Student: The target is GrlR, a type III secretion system negative regulator from an unclassified Bosea.

Target sequence: MSVQAGTYRASFMTPLGAGTGVIVIQEGKARGGDSAMMYVGTYEEDDSSISAILTVTRHSNTPGIQSVFGVDNITAQFRGQVNGSLIELRGSSPQAPGIEMRATLTRLAD

Starting nanobody: QVQLQESGGGLVQPGGSLRLSCAASGTDFRISVMGWYRQAPGKERELVASIDFDGFTNYAESVEGRFTISRDNVKNTLYLQMNSLKPEDTAMYYCRDIWTDSWGQGTQVTVSS

Predicted complex (target, then binder):
């Protein structure tokens, strides 16, 4: 039930929109991004449960790309479950109150 | 309210094939993440396969290469094509909308001589 280290595809949605990204997780650290945002943070696991804290910061001014939280440069907290090769997460941020993200991570590579 | 109805289960011989269907309503299926799960007697429910809103798929190692998950966003239907069935695939199979944590009632698949 432990989280396997590797490169993951992230899929996520809030009421403001949906998106995908890539994130590498290993040894309690998480690093990733998409076409406009960089993700940096940590995670902890307990049995099949996982929790994470990520900072999400803009790295590019790609036209028409907005954060699904509606605000750039945020800290987001995630909690969820590990179900085999799939990690299910819910996330929120004090910088975007009232917005909940739903996310899934699927392992792509080591 | 999300409602999920599975169909297509049954009795089949080893090496045979079945196609499961799951009709979904009460959700915007096009932006859903869907999965098939199974539970054999005396075992915990396990993920078999999942499919993202853009069609990206994920499979348990035990079924990879034999099972294919797919979705029809016009019919709001999730499918699982199960080929080269083994007795170990015998289980109740469940459709799930992962982000809403909604479950169907299940359809039984029995692989036996």
């Amino acid at each position: 039930m432990s989280v396997q280290a590797g490169t993951y595809r992230a899929s996520f949605m809030t009421p403001l929109g949906a998106g995908t990204g890539v994130i590498v997780i290993q040894e309690g650290k998480a690093r990733g991004g998409d076409s406009a945002m960089m993700y940096v943070g940590t995670y902890e696991e307990d049995d099949s449960s996982i929790s994470a804290i990520l900072t999400v910061t803009r790295h590019s001014n790609t036209p028409g790309i907005q954060s699904v939280f509606g605000v750039d440069n945020i800290t987001a907290q995630f909690r969820g479950q590990v179900n085999g090769s799939l990690i299910e997460l819910r996330g929120s941020s004090p910088q975007a109150p009232g917005i909940e993200m739903r996310a899934t991570l699927t392992r792509l590579a080591d | 309210q999300v409602q999920l109805q599975e169909s297509g289960g049954g009795l089949v011989q080893p090496g045979g094939s079945l196609r499961l269907s799951c009709a979904a309503s009460g959700t915007d299926f096009r932006i859903s993440v869907m999965g098939w799960y199974r539970q054999a007697p005396g075992k915990e429910r396990e993920l078999v396969a999942s499919i993202d809103f853009d069609g990206f798929t994920n499979y348990a190692e035990s079924v990879e290469g034999r099972f294919t998950i797919s979705r029809d966003n016009v019919k709001n239907t999730l499918y699982l094509q199960m080929n080269s069935l083994k007795p170990e695939d015998t289980a109740m199979y469940y459709c799930r909308d992962i982000w809403t944590d909604s479950w169907g009632q299940g359809t039984q698949v029995t692989v036996s001589s």

Tutor: Everything said here about structures and binding comes from computed predictions, not measurements.

Student: Numbering sequentially along each chain, what does D52Q/Y59T do to the nanobody?

Tutor: It is predicted to bind more weakly than the start, which stays the current lead. In CDR2, D52 forms a salt bridge with target R9 and a hydrogen bond to target S11. Q52 hydrogen-bonds to target S11 and T104 but loses R9. Neither residue at binder position 59 makes steady contact, so I suspect the lost charge pair, though the replacements are not separated.

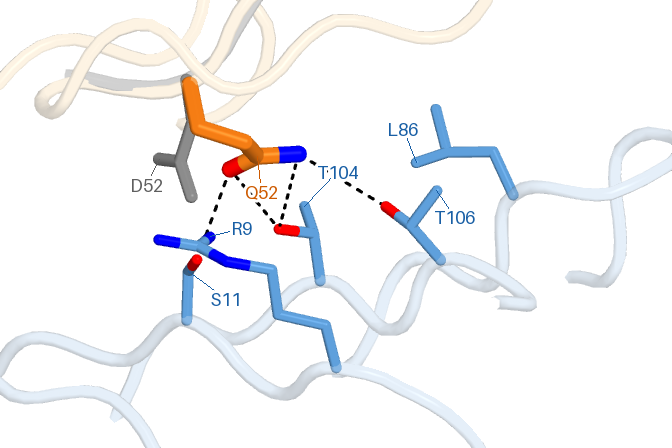
D52Q near target R9, S11 and T104, with the old side chain gray, the new one orange and target residues blue. Throughout, dashed lines are the polar contacts of just the one model drawn; the text goes by what most predictions agree on, which may be fewer bonds.

Student: What about I31Y/W99I?

Tutor: Predicted binding is much weaker. In the lead, I31 of CDR1 touches target M13, while W99 of CDR3 lies against target S11, F12, M13, R102 and T104. The new design cannot be placed reliably on the target, so its contacts cannot tell us which replacement is responsible.

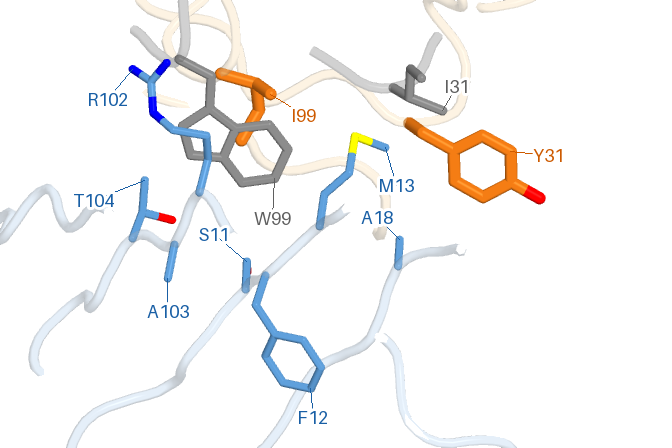
I31Y/W99I with target S11, F12, M13, A18 and R102.

Student: And I31Y alone?

Tutor: That design is predicted to bind about as tightly as the lead, so I31 stays. Tyrosine meets target M13 just as isoleucine does. This points to W99I as the likely source of the pair's large loss.

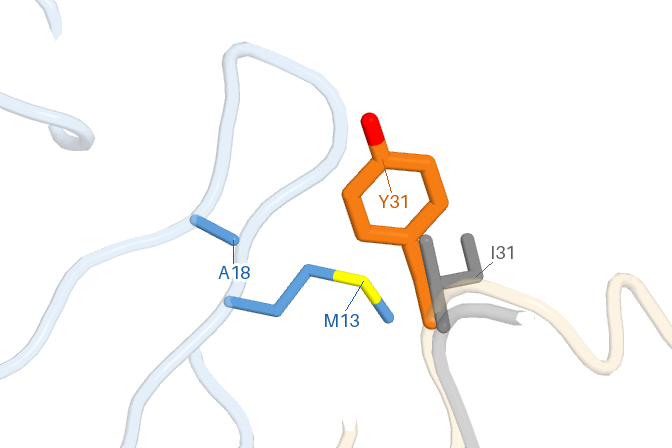
I31Y beside target M13 and A18.

Student: How does D52I fare?

Tutor: It is predicted to bind far more weakly, and no dependable binding arrangement emerges. Isoleucine's side chain can supply neither the salt bridge to target R9 nor the hydrogen bond to target S11, which plausibly makes it a poor match for this polar spot.

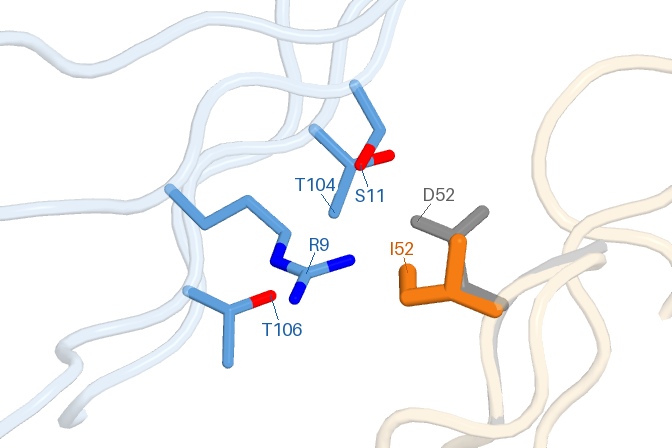
D52I with target R9, S11, T104 and T106.

Student: What happens with D52N?

Tutor: Here too, the prediction is much weaker binding. Asparagine has nearly the shape of aspartate and keeps the hydrogen bond to target S11, but it is neutral and loses target R9. Such a close comparison suggests that the negative charge itself matters.

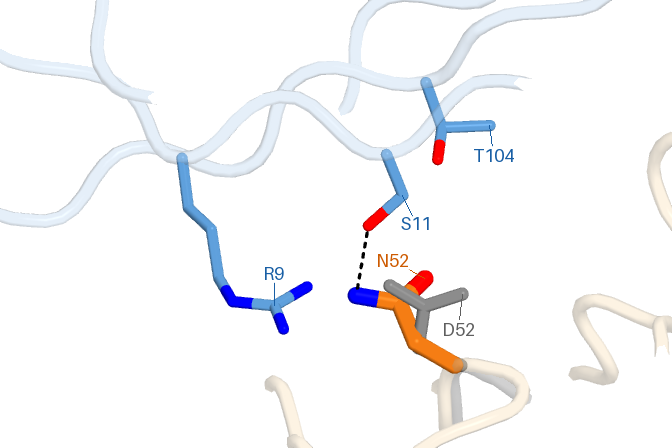
D52N near target R9, S11 and T104.

Student: And W99I/T100Q, both in CDR3?

Tutor: The pair is predicted to bind much more weakly. I99 retains target M13 and R102, including a backbone hydrogen bond to R102, but gives up S11, F12, T104 and the backbone hydrogen bond to R90. Binder residue 100 only grazes R102 either way. The likeliest cause is that a small branched side chain cannot cover the surface a flat ring does, although T100Q may contribute.

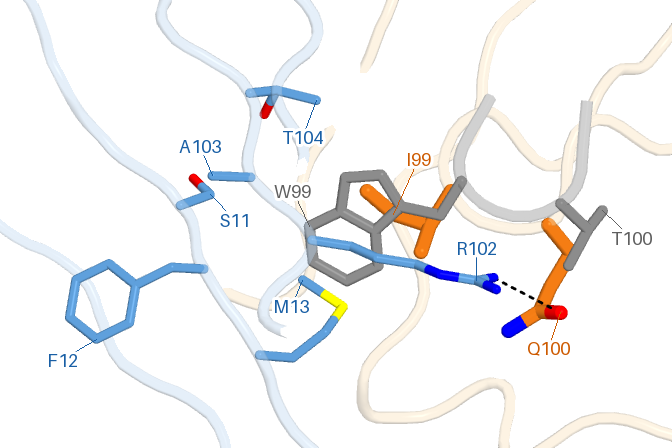
W99I/T100Q with target S11, F12, M13, R102 and T104.

Student: What does D54Q do?

Tutor: It is predicted to bind more tightly and becomes the current lead. This CDR2 position trades a salt bridge with target R9 for a hydrogen bond to the same residue. That alone does not explain the gain. Perhaps, with binder D52 already paired to R9, a second acid adds little and costs more to pull out of water than a neutral amide.

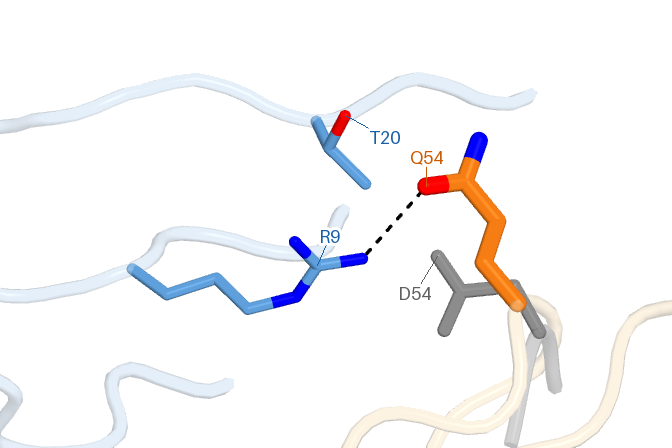
D54Q beside target R9 and T20.

Student: With Q54 in place, what about F53L?

Tutor: Expected binding becomes much weaker. In the lead, F53 of CDR2 rests on target A18, G19 and T20, whereas leucine only brushes S11, A18 and T20. Alanine and glycine leave a strand's surface fairly flat, which probably suits a broad ring better than a branched chain.

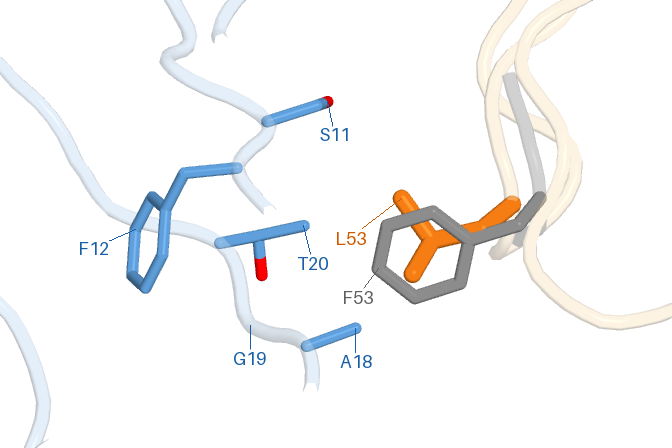
F53L with target S11, A18, G19 and T20.

Student: How does W99E compare with the lead?

Tutor: It is predicted to bind far more weakly. Glutamate finds a salt bridge with target R9 and still touches S11 and T104, but tryptophan's contacts with target F12, M13, R102 and A103 are gone. A new charge pair apparently cannot make up for leaving that patch.

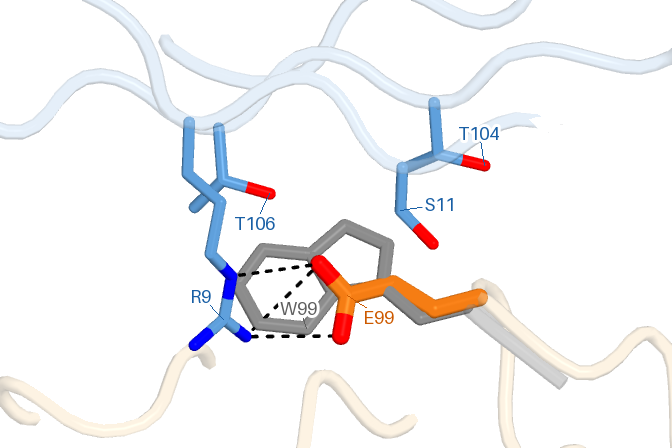
W99E near target R9, S11 and T104, with the old binder laid onto the new pose.

Student: And W99F?

Tutor: Tighter binding is predicted, so the current lead now carries D54Q/W99F. Phenylalanine keeps target F12, M13, R102 and A103, plus the backbone hydrogen bond to R102, while letting go of S11 and T104. Elsewhere, binder I31 gains target A18 and binder F53 gains target S11. The smaller ring may preserve the aromatic fit while letting the other loops settle closer.

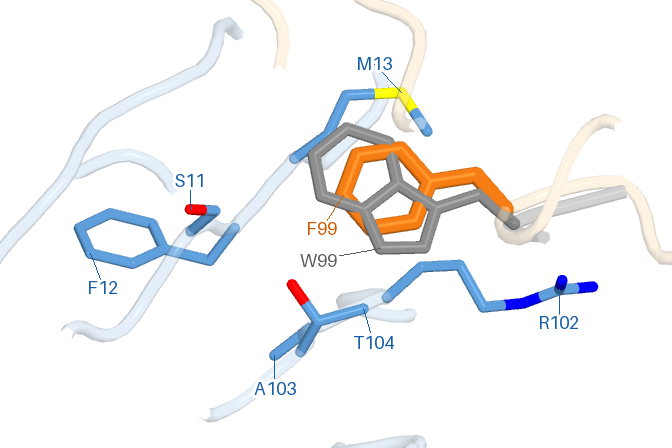
W99F among target F12, M13, R102, A103 and T104.

Student: What is the effect of R96W?

Tutor: The design is predicted to bind more weakly. R96 in CDR3 forms a salt bridge with target E88, whereas tryptophan merely leans against it. Binder I98 also loses E88, although binder V33 picks up target T104. Bulk seems a poor substitute for a complementary charge here.

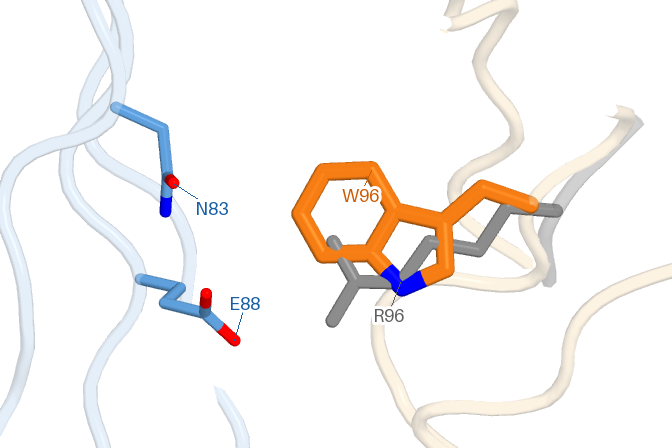
R96W near target N83 and E88.

Student: What about S50R, in CDR2?

Tutor: The prediction is weaker binding than the lead. Serine scarcely reaches target L86, while arginine contacts L86 and T106 and hydrogen-bonds to T106. These added contacts do not explain the loss. One possibility is the cost of confining a long, charged side chain without an acidic partner on the target.

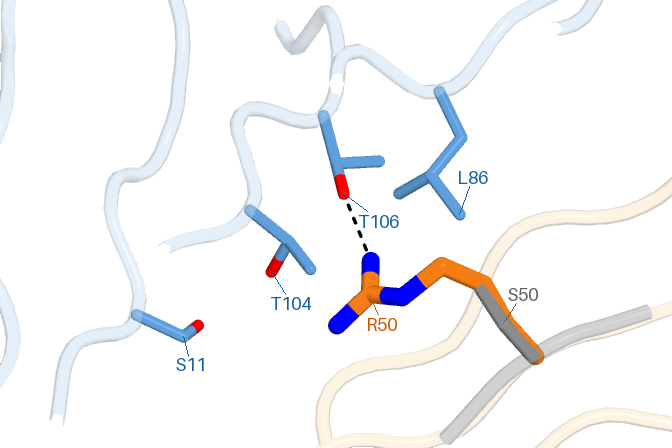
S50R with target S11, L86, T104 and T106.

Student: And S50T?

Tutor: Predicted binding is essentially unchanged, and the lead keeps S50. Threonine, also small and polar, makes the same glancing contact with target L86. Binder Q54 gains a contact with target T20, without evident benefit.

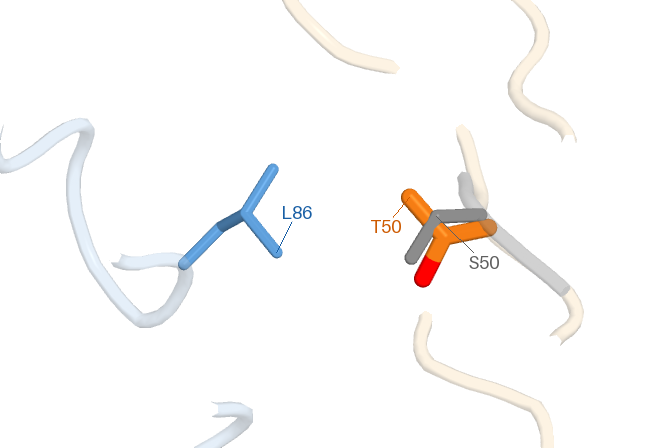
S50T beside target L86.

Student: How does V33F/T100R do?

Tutor: This design is predicted to bind more tightly, and both replacements join the current lead. In CDR1, V33 hardly reaches target S11 and T104, whereas F33 sits against both and against L86. In CDR3, R100 exchanges threonine's faint touch on target R102 for contact with M13. Binder Q54 also gains target T20, and binder F99 gains target S11. The larger side chains may fill unused space, but neither can be credited separately.

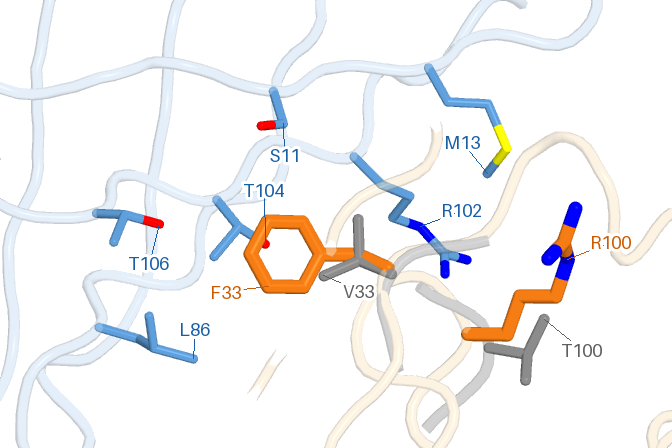
V33F/T100R with target S11, M13, L86, R102 and T104.

Student: What does D52Y do on that background?

Tutor: It is predicted to bind much more weakly. Tyrosine touches target S11 and T20 and hydrogen-bonds to T20 and the backbone of G19, but the R9 salt bridge and S11 hydrogen bond disappear. Binder I31, F33 and F53 also lose target A18, L86 and S11, respectively. This again fits a need for the charge, and the ring may displace its neighbors too.

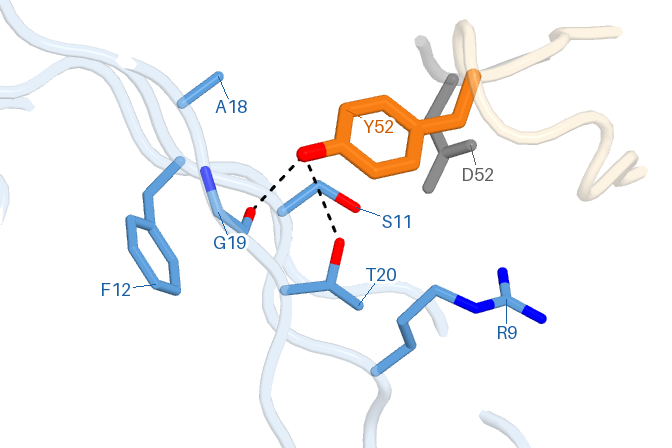
D52Y near target R9, S11, G19 and T20.

Student: What about F53I?

Tutor: Modelled binding is weaker. Isoleucine holds on to target A18, G19 and T20 but loses S11, and binder D52 no longer nestles against S11 either. As with leucine, being hydrophobic seems insufficient without the ring's reach.

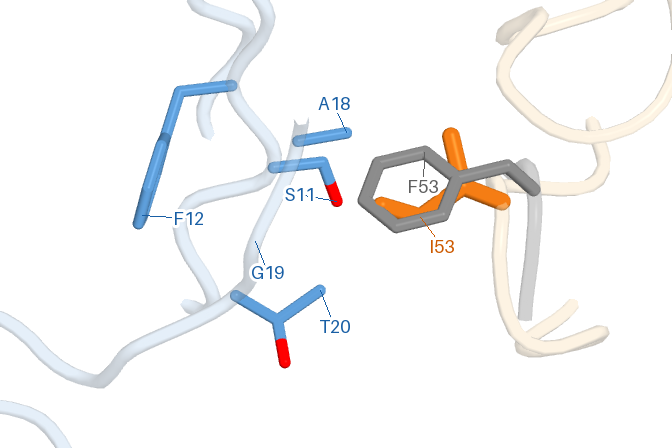
F53I beside target S11, A18, G19 and T20.

Student: And F53D?

Tutor: That design is predicted to bind far more weakly. Of the surface phenylalanine covers, aspartate only skims target A18. Binder I31 loses A18, D52 sits less snugly on target S11, and Q54 loses its hydrogen bond to target R9. A short, charged side chain probably leaves this flat patch uncovered and loosens the surrounding contacts.

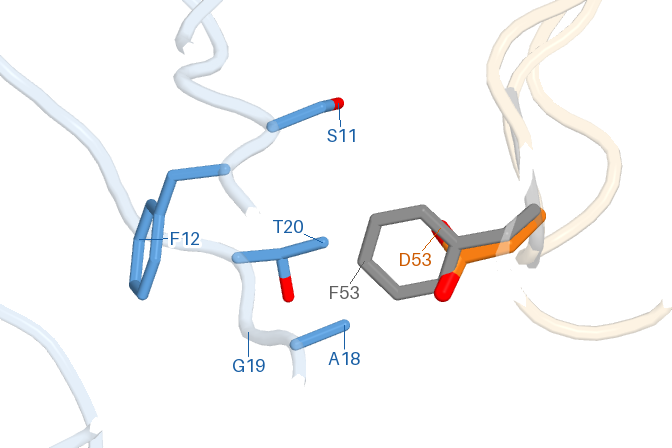
F53D with target S11, A18, G19 and T20.

Student: Which design is best overall?

Tutor: The one carrying V33F/D54Q/W99F/T100R. It is predicted to bind much more tightly than the start, with a confidently modelled interface.

Its sequence is: QVQLQESGGGLVQPGGSLRLSCAASGTDFRISFMGWYRQAPGKERELVASIDFQGFTNYAESVEGRFTISRDNVKNTLYLQMNSLKPEDTAMYYCRDIFRDSWGQGTQVTVSS

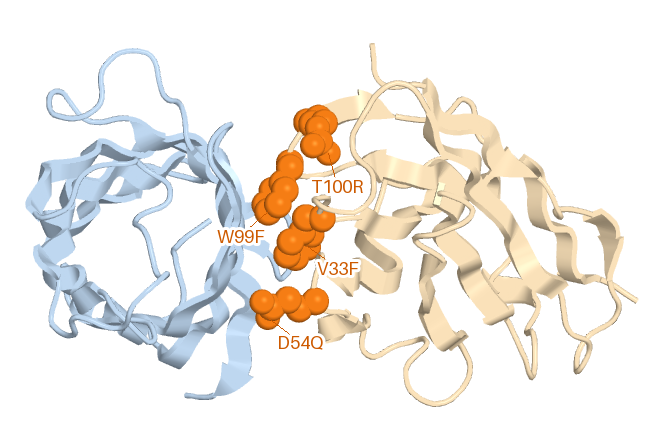
The whole final complex, with the target pale blue, the binder pale orange and the V33F/D54Q/W99F/T100R side chains as orange spheres.

Student: So what does this target want from a binder?

Tutor: The predictions favor aromatic rings laid across its strands, together with well-placed charges. Binder F53 covers target S11 and A18 through T20, while binder F99 covers S11 through M13, R102 and A103. Phenylalanine is preferred among the residues tried at both positions, even over tryptophan at 99. The favored charges are binder D52, facing target R9, and binder R96, facing target E88. At binder position 54, neutral glutamine does better than a second acid.

Binder F33 and R100 are favored as a pair, reaching target S11, L86, T104 and M13. Binder L47, F56, N58 and I98 also line the interface, but no replacement tests them. Position 31 accepts isoleucine or tyrosine, and position 50 serine or threonine.

The predictions argue against removing the charge at 52 or 96, putting aliphatic or acidic side chains at 53 or 99, and placing arginine at 50. New contacts appear to help only when the existing rings and key charge pairs stay in place, and even then they guarantee no gain.